Target, a DUF429 domain-containing protein from Thermoprotei (possibly a single domain of it): MEKAYVGIDLAANPKRCTGYAVITCGSRCILSLAKCLYSDDDIIAAVYDLKRCGRLVIALDAPFKISNGMRDVDRKMVSMGLKVLPPGFKHMRSLTLRAVKLVRMLNSLDIVDIYETHPRSALLNSGCNNIDELLMKFSISLGSYSLDNLTKDVRDAIIASIVSYCIDLKCCLKVEGSEGAIWLLDRVCKA

Starting binder, a nanobody (VHH): EVQLQESGGGLVQAGGSLRLSCAASGSIGEILRMGWYRQAPGKQREVVAVIFSGGLTVYVDSVKGRFTISRDNAKNTVYLQMNSLKPEDTAVYYCNVLYDNGELGDEWGKGTLVTVSS

Predicted starting complex, target first:
Amino acid sequence: MEKAYVGIDLAANPKRCTGYAVITCGSRCILSLAKCLYSDDDIIAAVYDLKRCGRLVIALDAPFKISNGMRDVDRKMVSMGLKVLPPGFKHMRSLTLRAVKLVRMLNSLDIVDIYETHPRSALLNSGCNNIDELLMKFSISLGSYSLDNLTKDVRDAIIASIVSYCIDLKCCLKVEGSEGAIWLLDRVCKA
Amino acid sequence: EVQLQESGGGLVQAGGSLRLSCAASGSIGEILRMGWYRQAPGKQREVVAVIFSGGLTVYVDSVKGRFTISRDNAKNTVYLQMNSLKPEDTAVYYCNVLYDNGELGDEWGKGTLVTVSS
């Protein structure tokens, strides 16, 4: 009975790589999948393939509620020194519109809980210098993967999957606003 | 404005078959997902089967191998072929359509009763 934790670094354009990463935990935790996906159906199918792991936690690198301009959670991120782009920006609007549709479709599987994250901010707030250090702090094996051979999009999805893991184990930092929350990591590495 | 017309429910003996259909009409735009949900008395609504715009189909485990979802693009119609029916399949079956016609919409049918007797 393994648990699975999913990280998704969604691209606004389905012709560009969406990073997709899965951490599976039995007696030990391992990065079991890290790859690019493109279409919404490919993403949905990949998530559905994990249904044997029970209910899934997904950390998604995209806002998935429509808002008018900068959310108060975005302002809180900025006040913490964390770089974010609000949903009203041209690129972020496209991303948000795709994410709203994707989340609605994923929720129809009735096996997922989906949370917003920002992987670069999660890594920064963790105090760790890189993904290797972060994986070590959470005792997650990289398996046969080499981070240097992965794209930035897939590496960001790995960070998102660590956020997903930490949401389930209650070791996350939740930045909460009136319109929603962004889930990051507690400081696990030195300042 | 999207309207859904469901049909095909009724009373059937265990082991029998029924075919549900749901036709969508109106300002549909792009259909992202069509599907069937069911609600038995005293229980929460559950997904039965869905078909996504790219052709991916998903089934709840209790009906897999017995039920088949399909669609007719020319008629904007989704079908649920229900074979080897069991008494526990007795429920009101609801068609559901997720669509984007410039606005994201989520429309439900009124429901059709399926009763499976032993």
């Amino acid at each position: 009975m393994e648990k699975a934790y999913v990280g998704i670094d969604l691209a606004a354009n389905p012709k560009r790589c969406t990073g997709y990463a899965v951490i599976t935990c039995g007696s030990r935790c391992i990065l079991s999948l890290a790859k690019c996906l493109y279409s919404d159906d490919d993403i949905i199918a990949a998530v559905y393939d994990l249904k044997r792991c029970g209910r899934l936690v997904i950390a998604l690198d995209a806002p998935f509620k429509i808002s008018n301009g900068m959310r108060d959670v975005d302002r809180k991120m900025v006040s913490m020194g964390l770089k974010v782009l609000p949903p009203g920006f041209k690129h972020m609007r496209s991303l948000t519109l795709r994410a709203v549709k994707l989340v609605r479709m994923l929720n129809s599987l009735d096996i997922v809980d989906i949370y917003e994250t920002h992987p670069r901010s999660a890594l920064l707030n963790s105090g760790c210098n890189n993904i290797d250090e972060l994986l070590m702090k959470f005792s997650i094996s990289l398996g046969s993967y080499s981070l240097d051979n992965l794209t930035k999009d897939v590496r960001d999805a790995i960070i998102a999957s660590i956020v997903s893991y930490c949401i389930d184990l209650k070791c996350c930092l939740k930045v909460e606003g009136s319109e929603g929350a962004i889930w990051l990591l507690d400081r696990v590495c030195k300042a | 404005e999207v309207q859904l017309q469901e049909s095909g429910g009724g009373l059937v003996q265990a082991g029998g078959s029924l075919r549900l259909s749901c036709a969508a009409s109106g300002s549909i735009g792009e259909i992202l997902r069509m599907g069937w949900y069911r609600q038995a008395p005293g229980k929460q609504r559950e997904v039965v089967a869905v078909i996504f715009s790219g052709g991916l189909t998903v089934y709840v485990d209790s009906v897999k191998g017995r039920f088949t979802i399909s669609r007719d693009n020319a008629k904007n119609t989704v079908y649920l072929q229900m074979n080897s029916l069991k008494p526990e399949d007795t429920a009101v079956y609801y068609c559901n359509v997720l669509y984007d016609n410039g606005e994201l919409g989520d429309e439900w049918g009124k429901g059709t009763l399926v009763t499976v007797s032993s």

The site is largely helical. It includes the target's nonpolar I44, A45, V100, M105 and L109, its polar Y48 and S108, its acidic D41 and its basic K51, K101 and R104. The nanobody's CDR2 faces the stretch from D41 to Y48 and reaches M105 and L109, while CDR1 and CDR3 lie along the stretch from K101 to S108. Nanobody numbering is sequential, not that of an antibody scheme.

All structures and effects on binding come from computational prediction, and none is measured. Each design carries one swap and is compared with the baseline, the best sequence up to that point.

According to the prediction, the G55M variant binds the target no differently from the baseline. The backbone of G55 in CDR2 hydrogen-bonds to the target's D41, whereas methionine only grazes that residue. The position appears to tolerate a side chain without profiting from this one, and G55 stays.

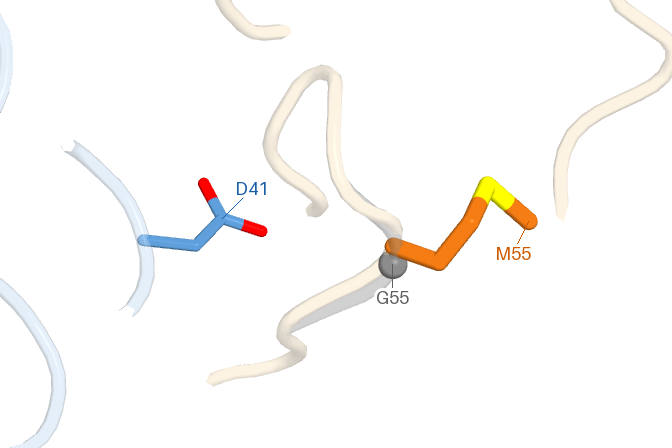
G55M beside the target's D41, with the old side chain in gray, the new one in orange and target residues in blue. Each close-up shows one of several predicted models, with close polar atoms joined by dashes; the description keeps to bonds found in a majority of the models.

With G54N in place, predicted binding is far weaker than for the baseline. This neighboring glycine also makes a backbone hydrogen bond to the target's D41. The asparagine variant cannot be placed reliably on the target, so its contacts are unknown. The loop may need glycine's small size or backbone freedom here.

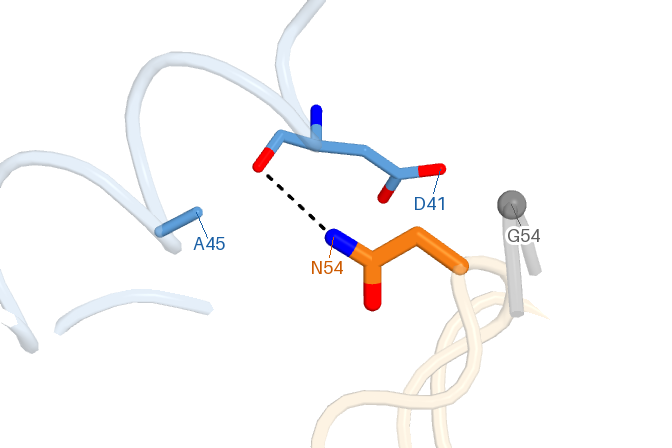
G54N with the target's D41 and A45.

The short version for F52S: likely much worse binding. The ring of F52 in CDR2 rests against the target's I44, M105 and L109, bridging both stretches of the site. The serine variant yields no dependable model of the complex, plausibly because a small polar group cannot cover this hydrophobic patch.

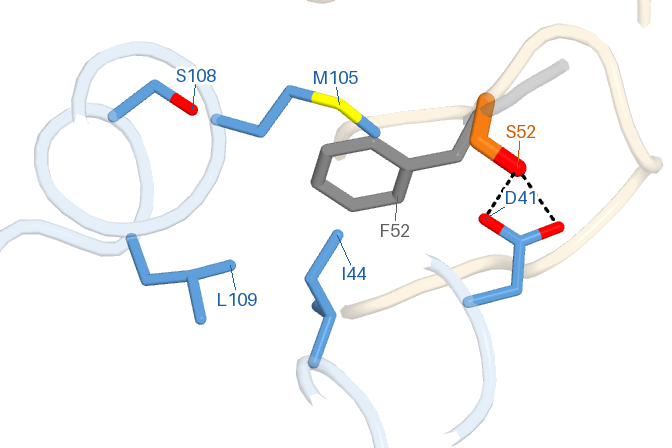
F52S with the target's D41, I44, M105, S108 and L109.

Per the model, D106S probably enhances recognition of the target. D106 in CDR3 forms a salt bridge with the target's R104, which serine hardly reaches. Elsewhere, the binder's E30 gains a salt bridge to K101, its L32 meets M105 and its R33 hydrogen-bonds to S108, while its K64 no longer sits near the like-charged K51. Giving up the original ion pair may let CDR1 settle more closely. D106S enters the baseline.

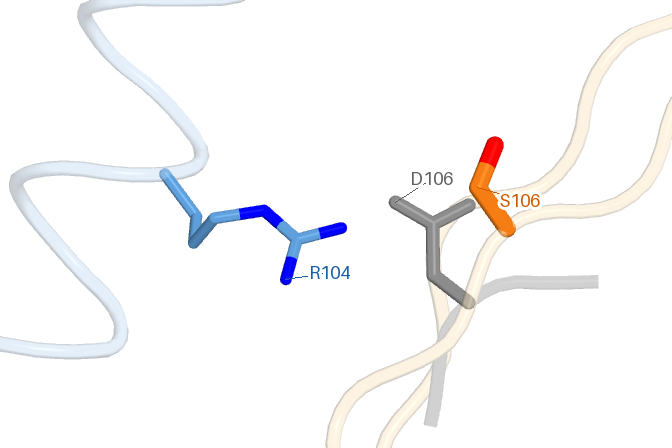
D106S with the target's R104.

The V58I variant is set against the baseline, and its predicted binding is superior. V58 in CDR2 contacts the target's Y48 and L109; isoleucine keeps Y48 but here loses L109. The extra carbon may fit the tyrosine ring better, although the contacts alone do not explain the gain. V58I is carried forward alongside D106S.

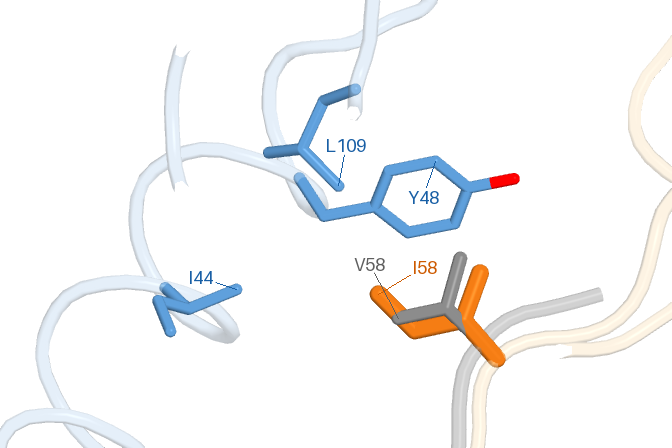
V58I with the target's I44, Y48 and L109.

Given G105D, the variant is expected to fall short of the baseline in binding. Both glycine and aspartate at this CDR3 position only brush the target's R104, so the new charge forms no salt bridge. The binder's L104 picks up a contact with K101, which does not account for the decline. Lost loop flexibility or an unpaired carboxylate could be responsible, and G105 stays.

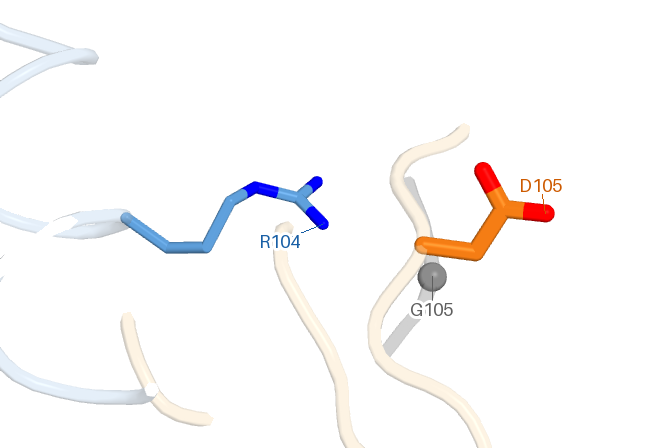
G105D with the target's R104.

According to the prediction, the L104V variant binds about as well as the baseline. In the baseline, L104 of CDR3 leans on the target's V100. Valine instead lies against the target's R104 and hydrogen-bonds to it through the backbone, while the binder's L98 gains contact with M105. The two arrangements seem to be of similar value, and leucine is kept.

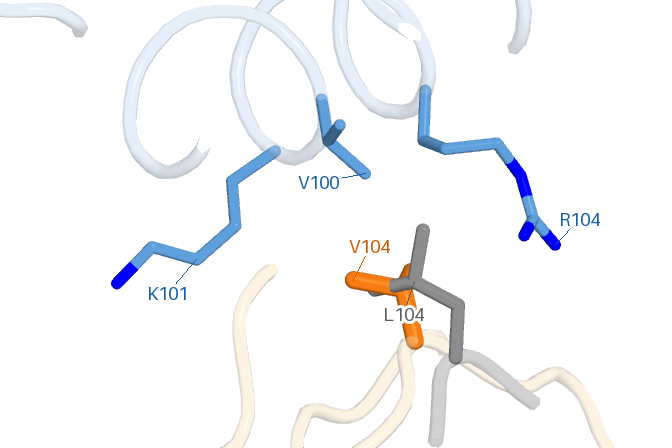
L104V with the target's V100, K101 and R104.

With F52S in place, this time alongside D106S and V58I, predicted binding is far weaker than for the baseline. Serine hydrogen-bonds to the target's D41 but gives up the ring's contacts with I44, M105 and L109. The binder's I58, L98 and L104 gain contacts with L109, M105 and K101, respectively. However, its L32 leaves M105, its R33 no longer nestles against S108, and its G55 loses the bond to D41. A new polar bond seems a poor exchange for the buried ring.

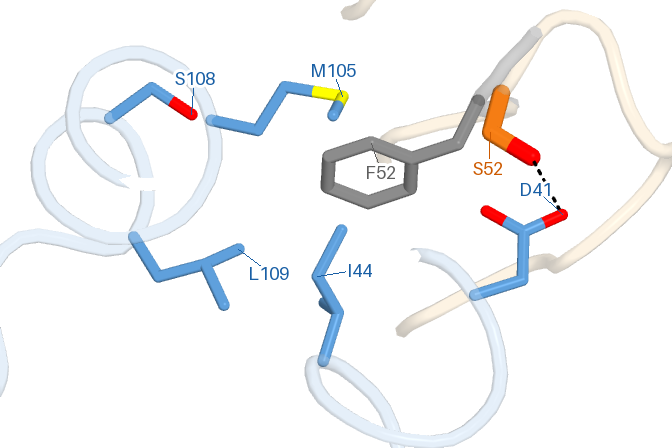
F52S in the updated baseline, with the target's D41, I44, M105, S108 and L109.

The short version for L98F: likely much worse binding. Both leucine and phenylalanine at this CDR3 position lie against the target's R104. With the ring present, the binder's L104 gains K101, but in CDR1 the close packing of L32 with M105 and of R33 with S108 is lost. The bulkier side chain may prop the neighboring loop away from the helix.

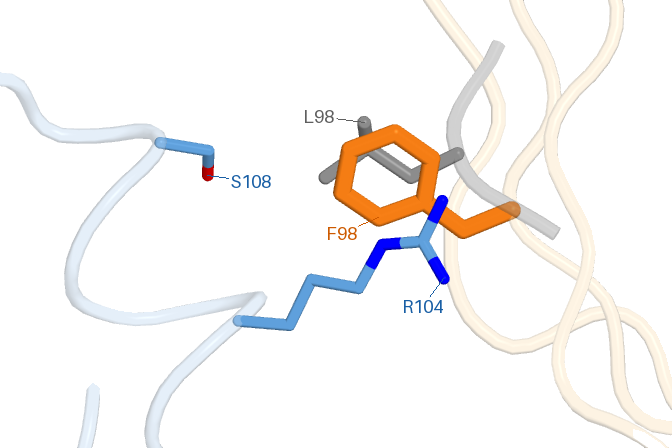
L98F with the target's R104 and S108.

Per the model, I58T probably impairs recognition of the target severely. Threonine keeps isoleucine's contact with the target's Y48 and also touches L109, and the binder's L104 gains K101. CDR1, however, loses the salt bridge from E30 to K101 and the contact of L32 with M105. Threonine is nearly valine's shape, so the hydroxyl is a likely culprit: the three residues tried suggest that this position rewards nonpolar surface.

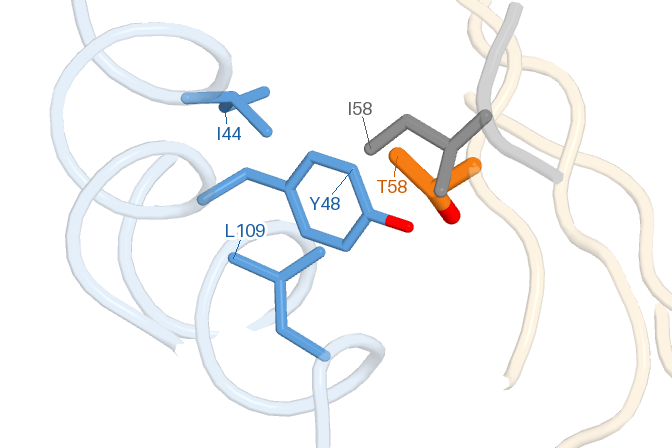
I58T with the target's I44, Y48 and L109.

The F52I variant is set against the baseline, and its predicted binding is far inferior. No trustworthy placement emerges once the ring spanning the target's I44, M105 and L109 is replaced. Isoleucine is hydrophobic yet fares poorly, as serine does, which suggests that the patch needs the reach or flat shape of phenylalanine.

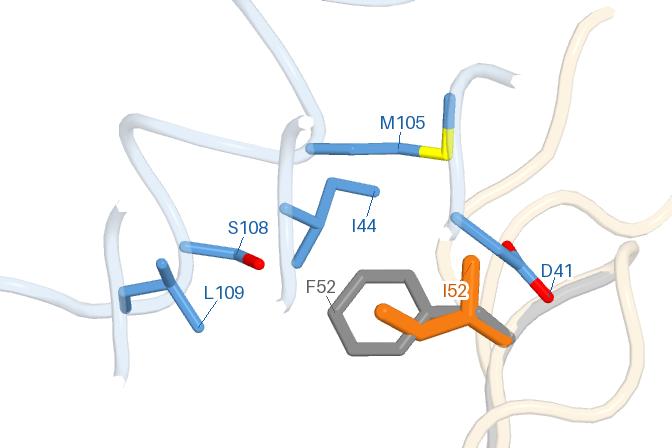
F52I laid onto the earlier design's pose, with the target's D41, I44, M105, S108 and L109.

Given G54K, the variant is expected to fall far short of the baseline. By now G54 makes only a glancing contact with the target's D41. Lysine rests against D41 and hydrogen-bonds to it through the backbone, but forms no salt bridge. These added contacts do not explain the drop; as with asparagine, the cost may lie in the loop's own shape.

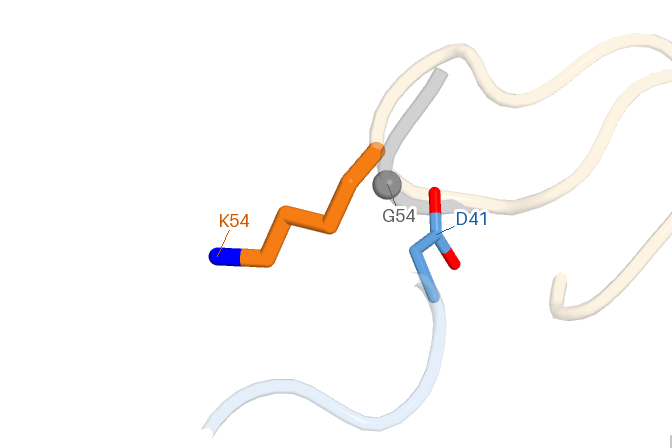
G54K with the target's D41.

According to the prediction, the R33L variant binds the target better than the baseline. R33 in CDR1 lies against the target's S108 and hydrogen-bonds to it. Leucine contacts M105 instead, and the binder's L98 also reaches that methionine. Enclosing M105 in nonpolar side chains plausibly outweighs the lost hydrogen bond. R33L joins D106S and V58I in the baseline.

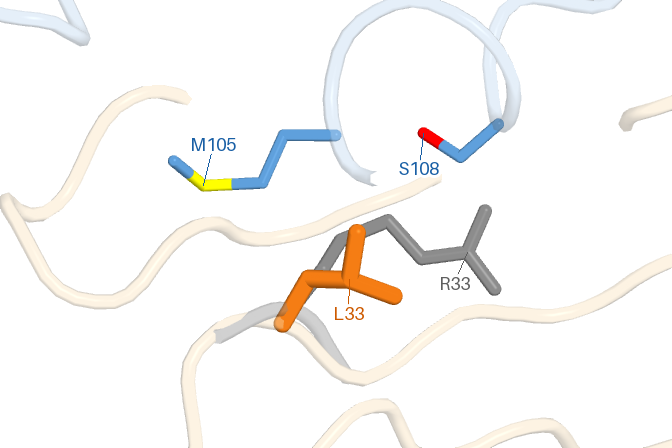
R33L with the target's M105 and S108.

With G54P in place, predicted binding is much weaker than for the baseline. Proline presses against the target's D41, which glycine scarcely meets, but the adjacent G55 of the binder loses its backbone hydrogen bond to D41. Asparagine, lysine and proline differ widely in chemistry, so their shared outcome points to a need for glycine itself.

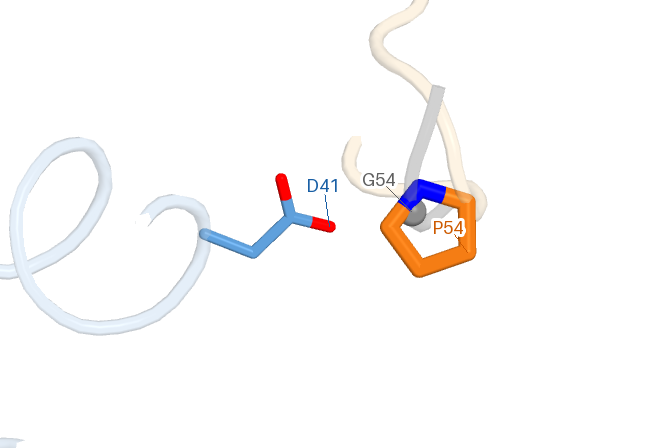
G54P with the target's D41.

The short version for S106T: likely no change in binding. Threonine hydrogen-bonds to the target's R104, which serine only skims. As with the original aspartate, a direct polar link from this position to the arginine brings no evident advantage, perhaps because water competes for it. S106 stays.

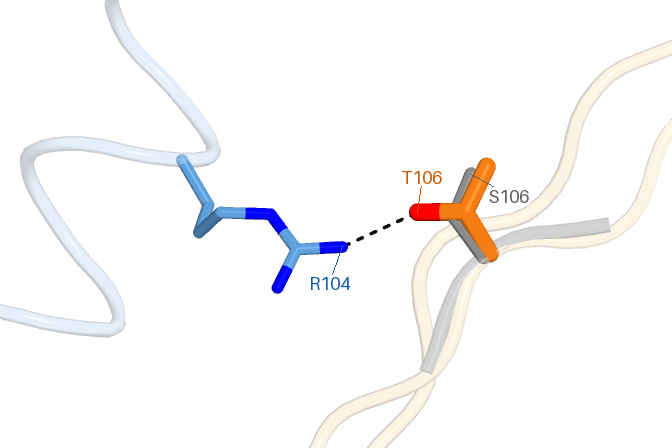
S106T with the target's R104.

Per the model, L56G probably impairs recognition of the target greatly. L56 in CDR2 covers the target's D41, I44 and A45 and hydrogen-bonds to D41 through its backbone. Glycine retains just a faint contact with D41. The binder's F52 also loses L109, and its G55 loses the bond to D41, so the leucine appears both to bury target surface and to steady the loop.

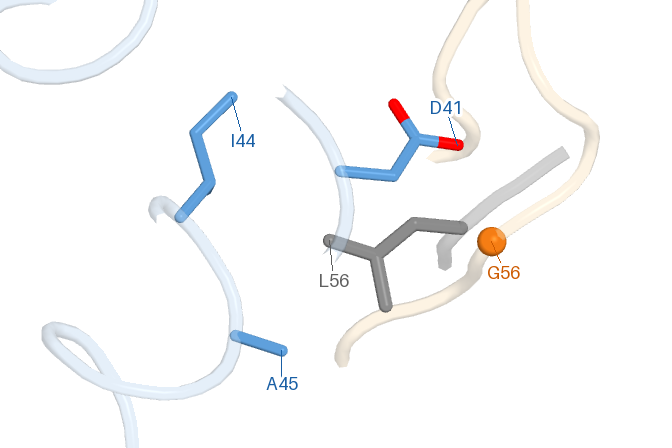
L56G with the target's D41, I44 and A45.

The best design overall carries R33L/V58I/D106S. It is predicted to bind far better than the starting nanobody, and its interface is modelled with confidence.

Final sequence: EVQLQESGGGLVQAGGSLRLSCAASGSIGEILLMGWYRQAPGKQREVVAVIFSGGLTIYVDSVKGRFTISRDNAKNTVYLQMNSLKPEDTAVYYCNVLYDNGELGSEWGKGTLVTVSS

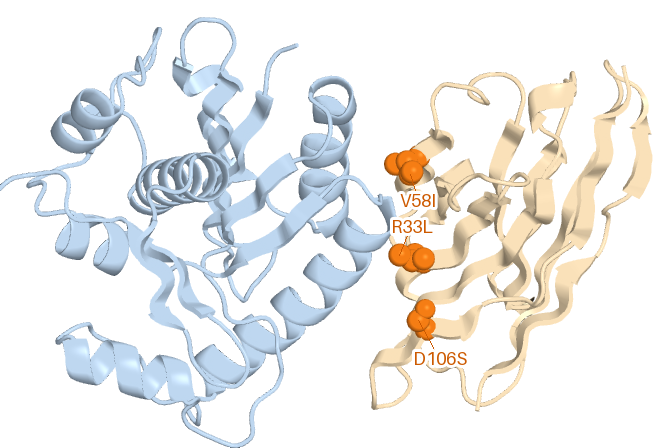
The final complex, with the target in pale blue, the binder in pale orange and side chains that differ from the start as orange spheres.

The predictions favor a binder that covers the target's hydrophobic surface with closely fitted side chains. CDR2 appears to carry much of the interface, with F52 across I44, M105 and L109, L56 over I44 and A45, and a nonpolar residue at 58, best isoleucine, against Y48 and L109. Glycine is favored at binder position 54, beside the backbone bonds from G55 and L56 to D41. Leucines at binder positions 32, 33 and 98 gather around the target's M105.

Polar contacts surround this core in the final model, although their individual value is untested. The binder's E30 and D100 pair with K101, its D61 pairs with K51, its Y37 bonds to the backbone of S108, and the backbone of its Y59 bonds to Y48. Binder positions 55, 104 and 106 allow some latitude, accepting methionine, valine and threonine, respectively.

The predictions disfavor shrinking the binder's F52 or L56, replacing G54, placing a hydroxyl at 58 or an aromatic ring at 98, and using aspartate at 105 or 106 despite the target's nearby R104. On this surface, an added hydrogen bond or salt bridge is not in itself a sign of stronger predicted binding.